# Sequence changes in a nanobody designed against a BlaI/MecI/CopY family regulator

The target was a BlaI/MecI/CopY family transcriptional regulator from Bacillota.

Target sequence: MEYKLGEIEMKFADLIWENEPITSGELAKRCEKALCWKKSTTYTILRRVCDRGLFRNDSGIVTSCVSKMEFLTKRSEQFVEDTFEGSLPRFLTAFTAGKRLSEREVAALKKIIEANSR

Starting nanobody, numbered sequentially along the chain: DVQLVESGGGLVQPGGSLRLSCAASGFTSSINIMGWFRQAPGKEREFIGAIIVYNGRTYYEVSEKGRFTISRDNSKNTLYLQMNSLRPEDTAVYYCAARLSGNSGSDYDYWGQGTLVTVSS

A model of the two together, with the target as the first chain:
Amino acid sequence: MEYKLGEIEMKFADLIWENEPITSGELAKRCEKALCWKKSTTYTILRRVCDRGLFRNDSGIVTSCVSKMEFLTKRSEQFVEDTFEGSLPRFLTAFTAGKRLSEREVAALKKIIEANSR
Amino acid sequence: DVQLVESGGGLVQPGGSLRLSCAASGFTSSINIMGWFRQAPGKEREFIGAIIVYNGRTYYEVSEKGRFTISRDNSKNTLYLQMNSLRPEDTAVYYCAARLSGNSGSDYDYWGQGTLVTVSS
């Protein structure tokens, strides 16, 4: 499963995550109001994200297969895998190459690393 | 591995109420949805309703509106089914089920063994 959504698809996904379980008809109403989408656009995009395994439509009841937090976590992991060969140190090296971290940021990162070591 | 154990079934008179519990244990952090199903003798298993774990919202099969309430105690990983105004046709084995995050398929990943509810005079 690929954990990637375009900008418009992300706004659509947020409507589901914020309101699920939601009927596909009610979702279309919210998309019309929030995104100015026709019903046909909503159903096309819904089918697409369901085919990708991110959401499912059970007889008109729409739910997520992954929470937003899980989606963002997996997307971050996939980015590090795809761009930095799965190396968190390589990612951090690149992220910090021209940037100084504050003492506060360093302390927070140390706590995170220590809490997740093992 | 998730284990689901239902309890609270039994004999109840028509018009009565009963609260079923489903205790979840094991790797429960991956559970996205928990649901209740039932199967009456000679019938196919039918969906009652479900709860989305991270936001607490519920949805119900239309035919069960108003009599059944699903809730969950996050601190104990326990799912409940409150059944009111019970009728003889509610007699069935009641099952708890869990759907894991990332499951894009149609079925729930884990099922309990069931608890029998009998509604009889």

All structures were predicted, and every binding outcome was computed from their interfaces rather than measured.

## 1. I52S + N103T

The starting nanobody served as the initial baseline. Its Ile52, in CDR2, lay against target Glu20 and Pro21, while Asn103, in CDR3, only grazed target Arg56 and Cys65. After I52S + N103T, predicted affinity was much lower, and the baseline was retained.

The candidate could not be placed reliably on the target. Serine may have been too small and polar to replace the isoleucine packing, but the changes were not tested separately.

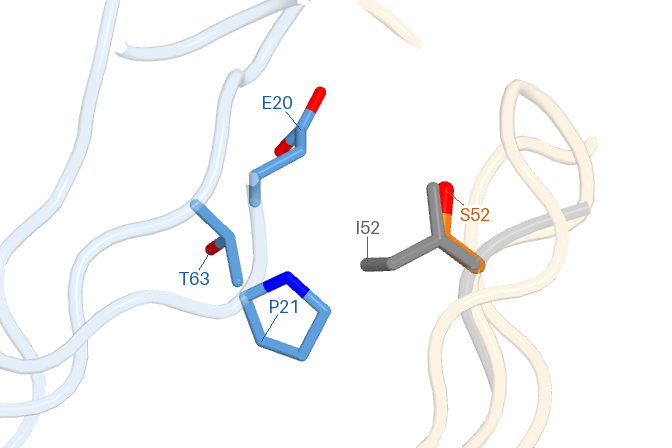
I52S overlaid on the baseline pose, with the old side chain in gray, the new one in orange and target Glu20, Pro21 and Thr63 in blue. The close-ups each come from a single predicted structure, whose polar contacts are dashed; the description keeps to bonds found in a majority of the models.

## 2. S104H

Binder Ser104, in CDR3, rested against target Gly53. The S104H candidate was classified as affinity-reducing in the prediction and was set aside.

No dependable binding pose emerged. Glycine allows a close approach to the backbone, so a space that suited serine may have been too tight for an imidazole ring.

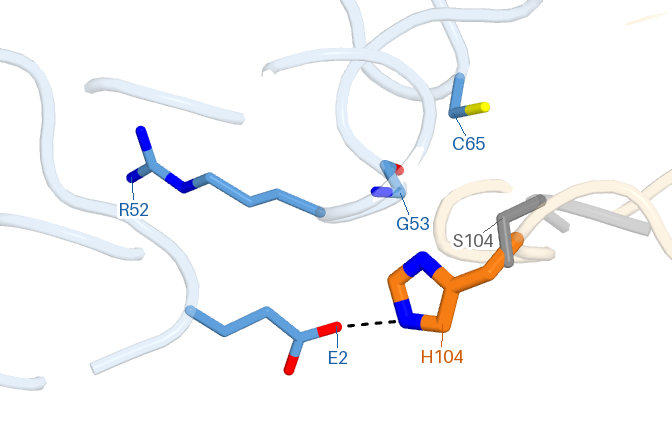
S104H with target Glu2, Arg52, Gly53 and Cys65.

## 3. S101R + G102I

In CDR3, Ser101 hydrogen-bonded to target Glu70, and Gly102 formed a backbone-to-backbone hydrogen bond with target Cys65. Against the baseline, S101R + G102I was predicted to give a much poorer binder, and it was not adopted.

The modelled placement was uncertain. Although arginine could in principle pair with Glu70, both changes added bulk where the loop ran close to the target, and either could have displaced it.

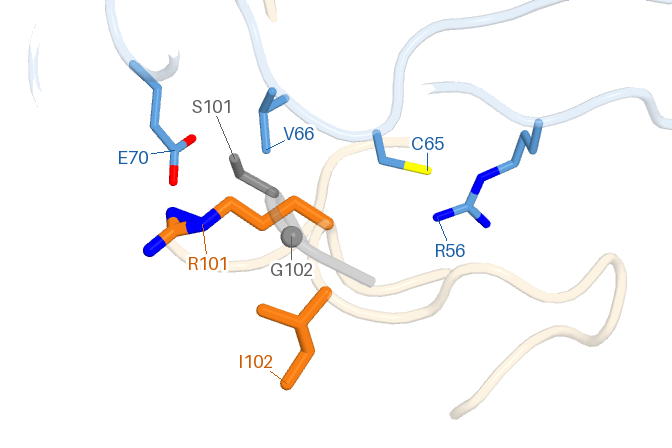
S101R + G102I with target Arg56, Cys65, Val66 and Glu70.

## 4. I33Y + G105D

Ile33, in CDR1, contacted target Thr63, and the backbone of Gly105, in CDR3, hydrogen-bonded to target Arg56. With I33Y + G105D, the nanobody was predicted to bind more tightly, and this candidate became the baseline.

Tyr33 lay against target Thr63 and Ser64 and hydrogen-bonded to Glu20 and the Ser64 backbone. Asp105 kept the backbone bond to Arg56, and binder Ser104 gained a similar one. Binder Asn32 lost its bond to the Ser64 backbone, and binder Arg99 lost a salt bridge to target Asp58 and a hydrogen bond to Thr63. Either the tyrosine contacts or the negative charge near Arg56 may have helped, but their effects could not be separated.

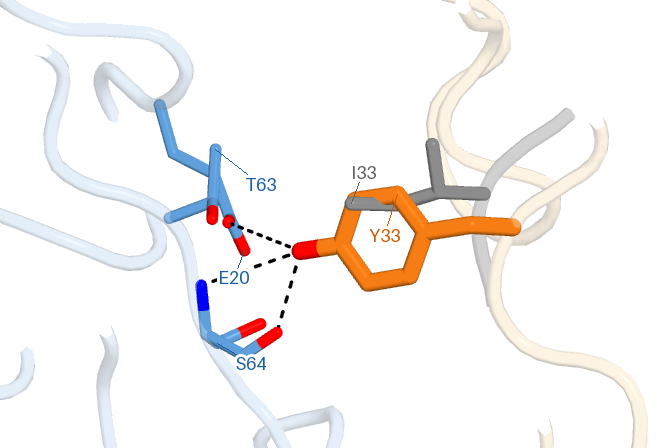
I33Y with target Glu20, Thr63 and Ser64.

## 5. T58L + S101H

Thr58, in CDR2, made only marginal contact with target Pro21, whereas binder Ser101 hydrogen-bonded to target Glu70. After T58L + S101H, computed affinity fell sharply, and the baseline stood.

No reliable pose was obtained. As in candidate 3, a larger residue had replaced Ser101, which suggested limited room there, although each case included another change.

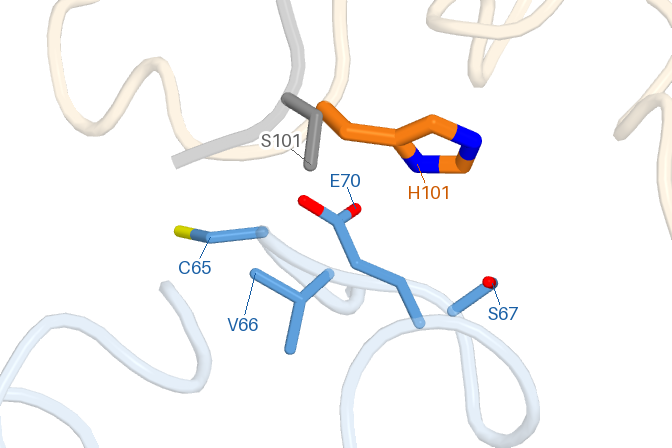
S101H with target Cys65, Val66, Ser67 and Glu70.

## 6. N32H

Asn32, in CDR1, hydrogen-bonded to the backbone of target Cys65. The prediction classified N32H as affinity-enhancing, and the change entered the baseline.

His32 hydrogen-bonded to the backbone and side chain of target Ser64 and lay along Cys65, Val66 and Ser67. Binder Tyr33 exchanged its bond to target Glu20 for one to Thr63, and binder Tyr59 gained packing against target Ile61. Imidazole probably suited this stretch because it combines hydrogen bonding with a flat packing surface.

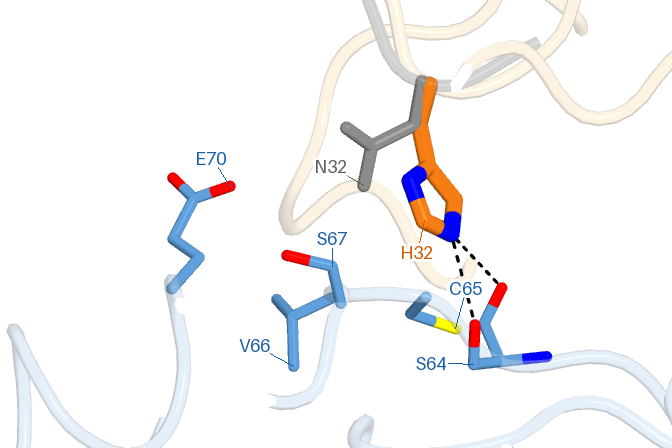
N32H with target Ser64, Cys65, Val66, Ser67 and Glu70.

## 7. H32V + R57H

Binder His32 engaged the target from Ser64 to Ser67. Arg57, in CDR2, hydrogen-bonded to the backbone of target Glu18 and Glu20 and leaned on Pro21. Relative to the baseline, H32V + R57H was predicted to leave a far poorer binder, and it was discarded.

The pose was too uncertain to assign contacts. A valine side chain cannot hydrogen-bond, and histidine lacks the reach of arginine, so either change could have removed an anchor to the target backbone.

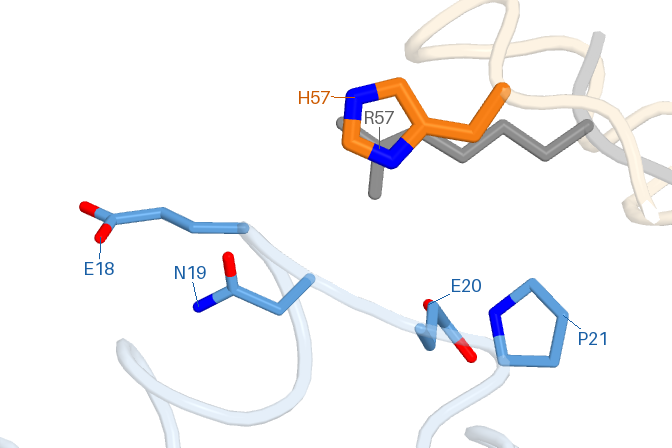
R57H with target Glu18, Asn19, Glu20 and Pro21.

## 8. Y33T

Binder Tyr33 packed against target Thr63 and Ser64, hydrogen-bonding to the former and to the backbone of the latter. With Y33T, the nanobody was expected to bind more tightly, and the candidate became the baseline.

Thr33 itself made no persistent target contact. Elsewhere in the binder, Ile52 gained packing against target Thr63, the Asn103 backbone bonded to target Arg56, and His32 lost contact with target Ser67. The smaller residue may have let neighbouring loops settle more favorably, since the contacts at position 33 alone did not explain the gain.

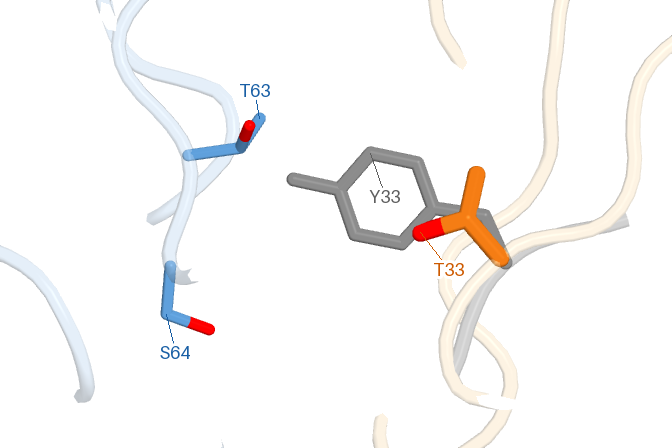
Y33T with target Thr63 and Ser64.

## 9. Y59I

Tyr59, in CDR2, covered target Pro21, Ile61 and Thr63. After Y59I, predicted affinity was about the same, and the baseline kept its tyrosine.

Ile59 contacted only Pro21, while binder Arg57 gained packing against target Asn19. The ring's contacts with Ile61 and Thr63 were apparently dispensable, or their loss was offset.

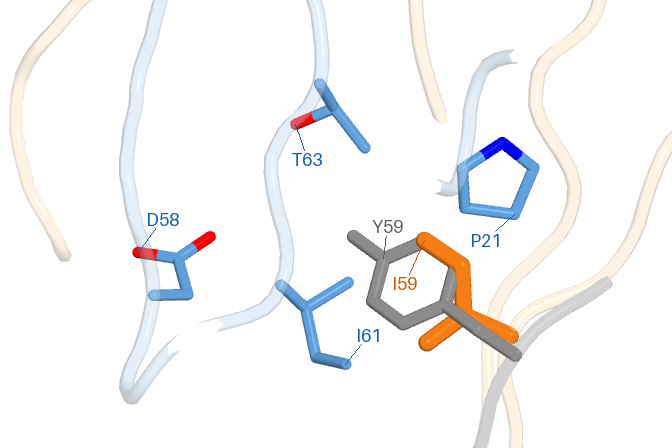
Y59I with target Pro21, Asp58, Ile61 and Thr63.

## 10. T58F

Binder Thr58 only brushed target Pro21. T58F was classified as roughly affinity-neutral in the prediction and was not carried forward.

Phe58 was equally peripheral, and the backbone bond from binder Asn103 to target Arg56 disappeared. The side chain probably pointed away from the interface, where added bulk mattered little.

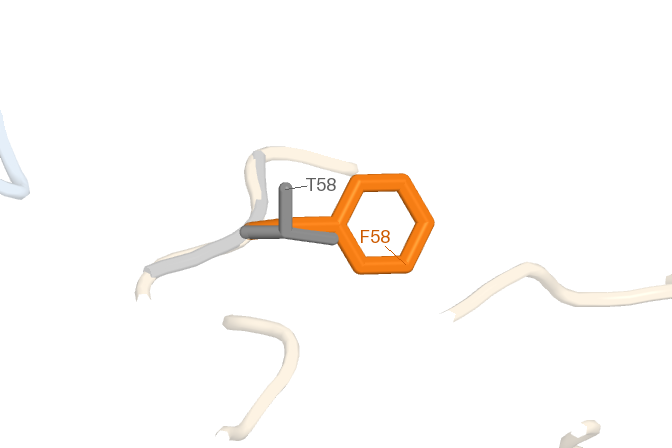
T58F, with no target residue near enough to be drawn.

## 11. R57Y + Y59R

Binder Arg57 hydrogen-bonded to the backbone of target Glu18, Asn19 and Glu20 and touched Pro21, while binder Tyr59 covered target Pro21, Ile61 and Thr63. Against the baseline, R57Y + Y59R was predicted to yield a much poorer binder, and it was rejected.

Both new residues contacted Pro21, and Arg59 formed a salt bridge with target Asp58. However, Tyr57 made none of the former backbone bonds, and binder Asn103 lost its bond to target Arg56. Because candidates 9 and 10 had tolerated the other losses, removal of the Arg57 bonds was the likeliest cause, although it was not isolated.

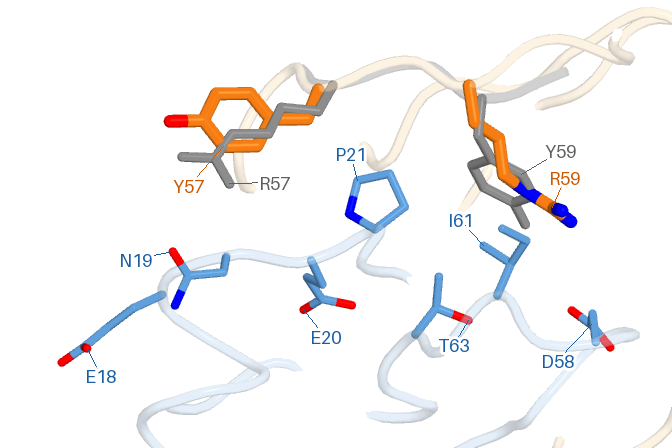
R57Y + Y59R with target Glu18 to Pro21, Asp58, Ile61 and Thr63.

## 12. Y54I

Tyr54, in CDR2, hydrogen-bonded to target Glu20 and the Trp17 backbone and packed against Glu20 and Ser67. With Y54I, the nanobody was predicted to bind more loosely, so the baseline was kept.

Ile54 only skimmed Ser67, and binder His32 lost its packing against target Cys65. A short aliphatic side chain presumably had neither the reach nor the polar tip to engage this site.

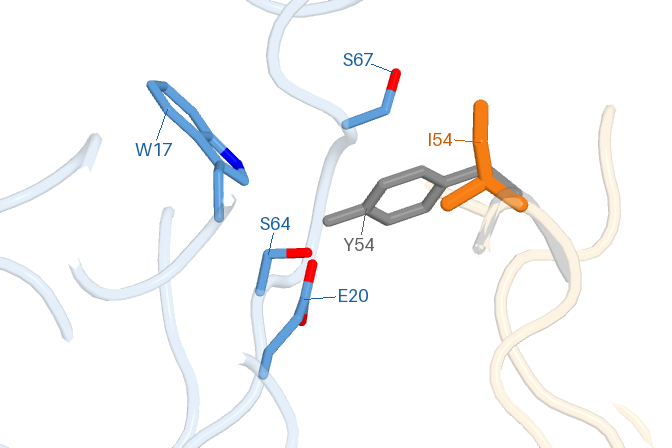
Y54I with target Trp17, Glu20, Ser64 and Ser67.

## 13. N55G

Asn55, in CDR2, hydrogen-bonded to the backbone of target Glu20. After N55G, modelled affinity was much lower, and the change was dropped.

Gly55 had no stable target contact, and binder Tyr54 lost its bond to the target Trp17 backbone, although binder Arg57 gained packing against target Asn19. Besides removing the amide, glycine may have loosened the turn that positioned Tyr54.

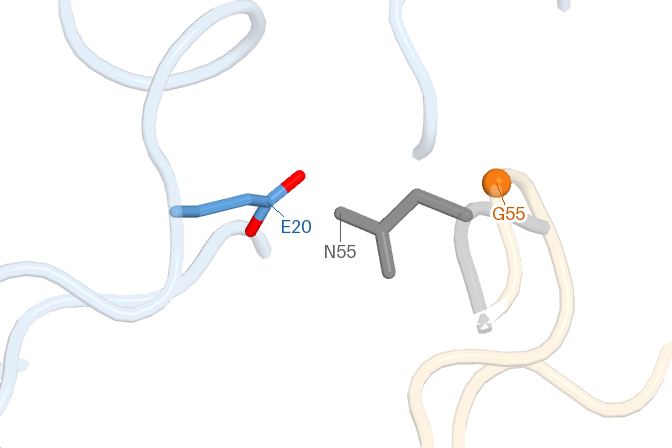
N55G with target Glu20.

## 14. Y54F

Y54F removed only the hydroxyl of binder Tyr54, the residue that bonded to target Glu20 and the Trp17 backbone. The prediction classified it as strongly affinity-reducing, and tyrosine was retained.

Phe54 still lay against target Glu20 and Ser67 but formed no hydrogen bonds, and binder His32 again lost contact with target Cys65. This implicated the hydroxyl, as ring packing alone seemed insufficient. The contacts did not explain why phenylalanine fared worse than isoleucine.

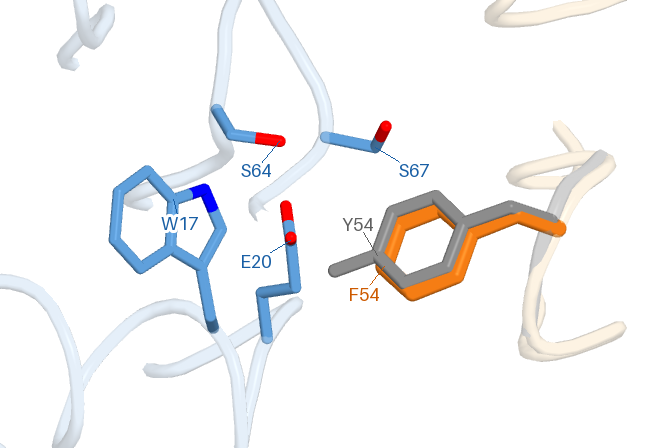
Y54F with target Trp17, Glu20, Ser64 and Ser67.

## 15. I52R + Y54R

Binder Ile52 sat against target Glu20, Pro21 and Thr63, and binder Tyr54 engaged target Trp17, Glu20 and Ser67. Compared with the baseline, I52R + Y54R was predicted to make a far poorer binder, and it was set aside.

No credible pose was found, despite the possible attraction to Glu20. Long, charged side chains probably could not reproduce the compact packing of isoleucine or the hydrogen-bond geometry of tyrosine, but the share of each change was unknown.

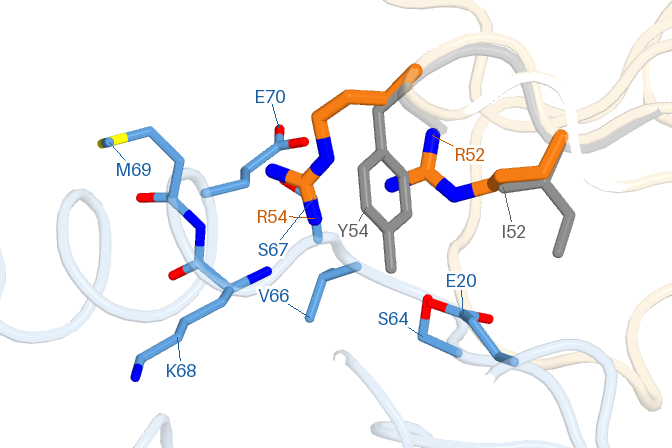
I52R + Y54R overlaid on the baseline pose, with target Glu20, Ser64 and Val66 to Glu70.

## 16. Y54L

Binder Tyr54 spanned the target from Trp17 and Glu20 to Ser67. With Y54L, the nanobody was expected to bind more loosely, and the baseline remained in place.

Like isoleucine, leucine scarcely reached Ser67, and binder His32 no longer packed against target Cys65. Every single replacement of Tyr54 had thus lowered predicted affinity, consistent with a need for its hydrogen bonds.

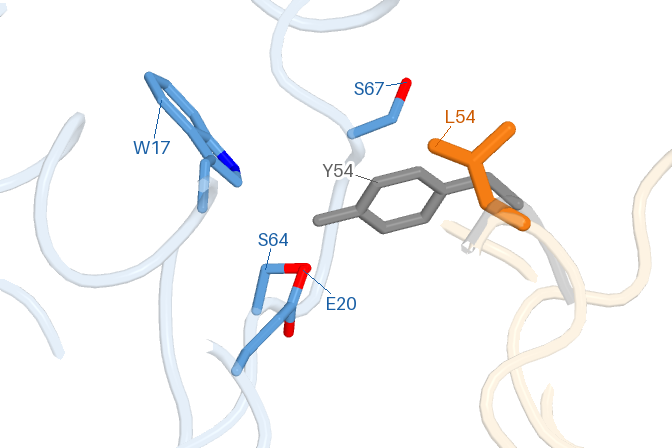
Y54L with target Trp17, Glu20, Ser64 and Ser67.

## 17. I52L

Binder Ile52 contacted target Glu20, Pro21 and Thr63. After I52L, computed affinity was essentially unchanged, and the baseline kept isoleucine.

Leu52 preserved the packing against Glu20 and Thr63 but not Pro21. A nonpolar side chain of this size appeared sufficient, with some latitude in its branching.

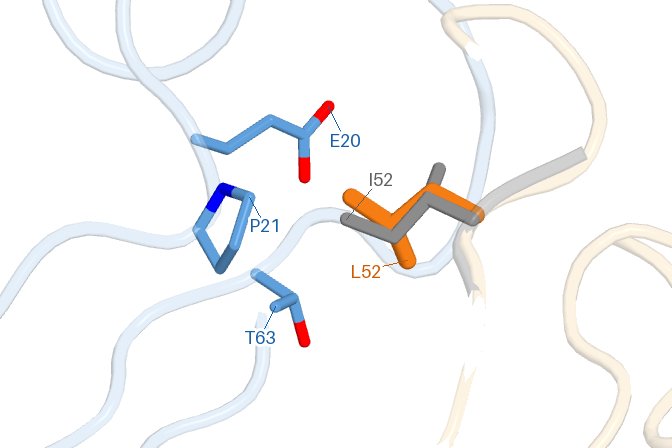
I52L with target Glu20, Pro21 and Thr63.

## 18. I52E

I52E placed a carboxylate where binder Ile52 met target Glu20, Pro21 and Thr63. The candidate was classified as strongly affinity-reducing in the prediction and was not adopted.

Its position on the target could not be established. Glutamate would probably have been costly to strip of water at this packing site, and target Glu20 may also have repelled it.

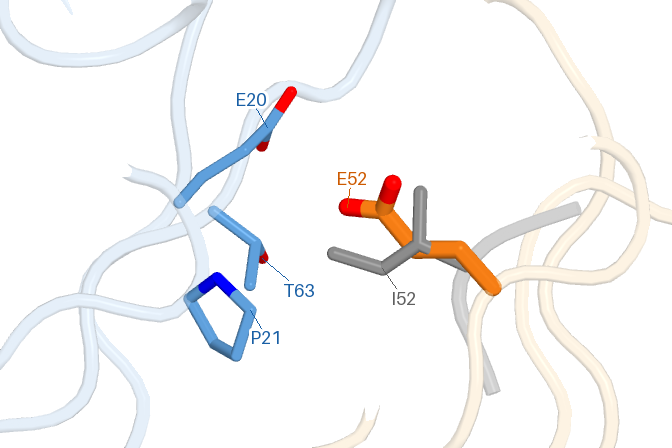
I52E with target Glu20, Pro21 and Thr63.

## 19. S101F

Binder Ser101 hydrogen-bonded to target Glu70. Against the baseline, S101F was predicted to leave a much poorer binder, and serine was retained.

Phe101 lost that bond and made only glancing contact with target Cys65, Val66 and Ser67. Binder His32 lost its packing against Cys65, and binder Tyr54 and Arg57 lost their bonds to the backbones of target Trp17 and Asn19, respectively. These scattered losses suggested that the bulky ring had shifted the whole nanobody, a reading compatible with candidates 3 and 5.

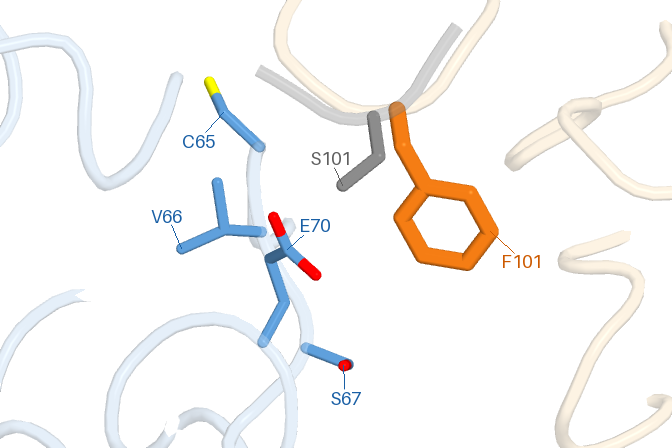
S101F with target Cys65, Val66, Ser67 and Glu70.

## Final design and predicted requirements

The best design was candidate 8, which differed from the start by N32H + I33T + G105D. It was predicted to bind far better than the starting nanobody, and its interface was modelled with confidence.

Final sequence: DVQLVESGGGLVQPGGSLRLSCAASGFTSSIHTMGWFRQAPGKEREFIGAIIVYNGRTYYEVSEKGRFTISRDNSKNTLYLQMNSLRPEDTAVYYCAARLSGNSDSDYDYWGQGTLVTVSS

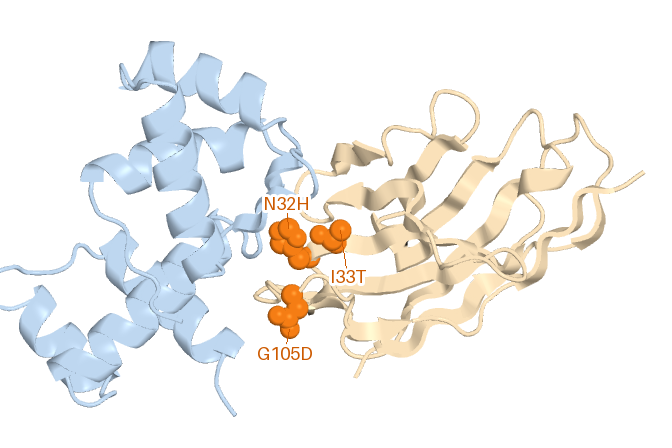
The final complex, with the target in pale blue, the binder in pale orange and the side chains that differ from the start as orange spheres.

The predictions favored a CDR2 that hydrogen-bonded to the target from Trp17 to Glu20, largely through the target's backbone. This called for tyrosine with its hydroxyl at binder position 54, asparagine at 55 and probably arginine at 57, which was changed only in pairs. Position 52 suited a medium-sized aliphatic residue, either isoleucine or leucine. Positions 58 and 59 were more permissive, accepting phenylalanine and isoleucine, respectively.

Along target Thr63 to Glu70, the predictions favored histidine at binder position 32, threonine over tyrosine at 33, and a small hydrogen-bonding serine at 101. CDR3 also used its own backbone, with Gly102 meeting target Cys65 and residues 103 to 105 meeting target Arg56. Asp105 was compatible with this arrangement, but its individual contribution was not established.

The predictions disfavored a negative charge at binder position 52, nonpolar replacements at 54, glycine at 55 and bulky rings at 101 or 104. Added contacts alone were an unreliable guide: a candidate with a new salt bridge fared much worse, whereas giving up the contacts of Tyr33 improved predicted binding.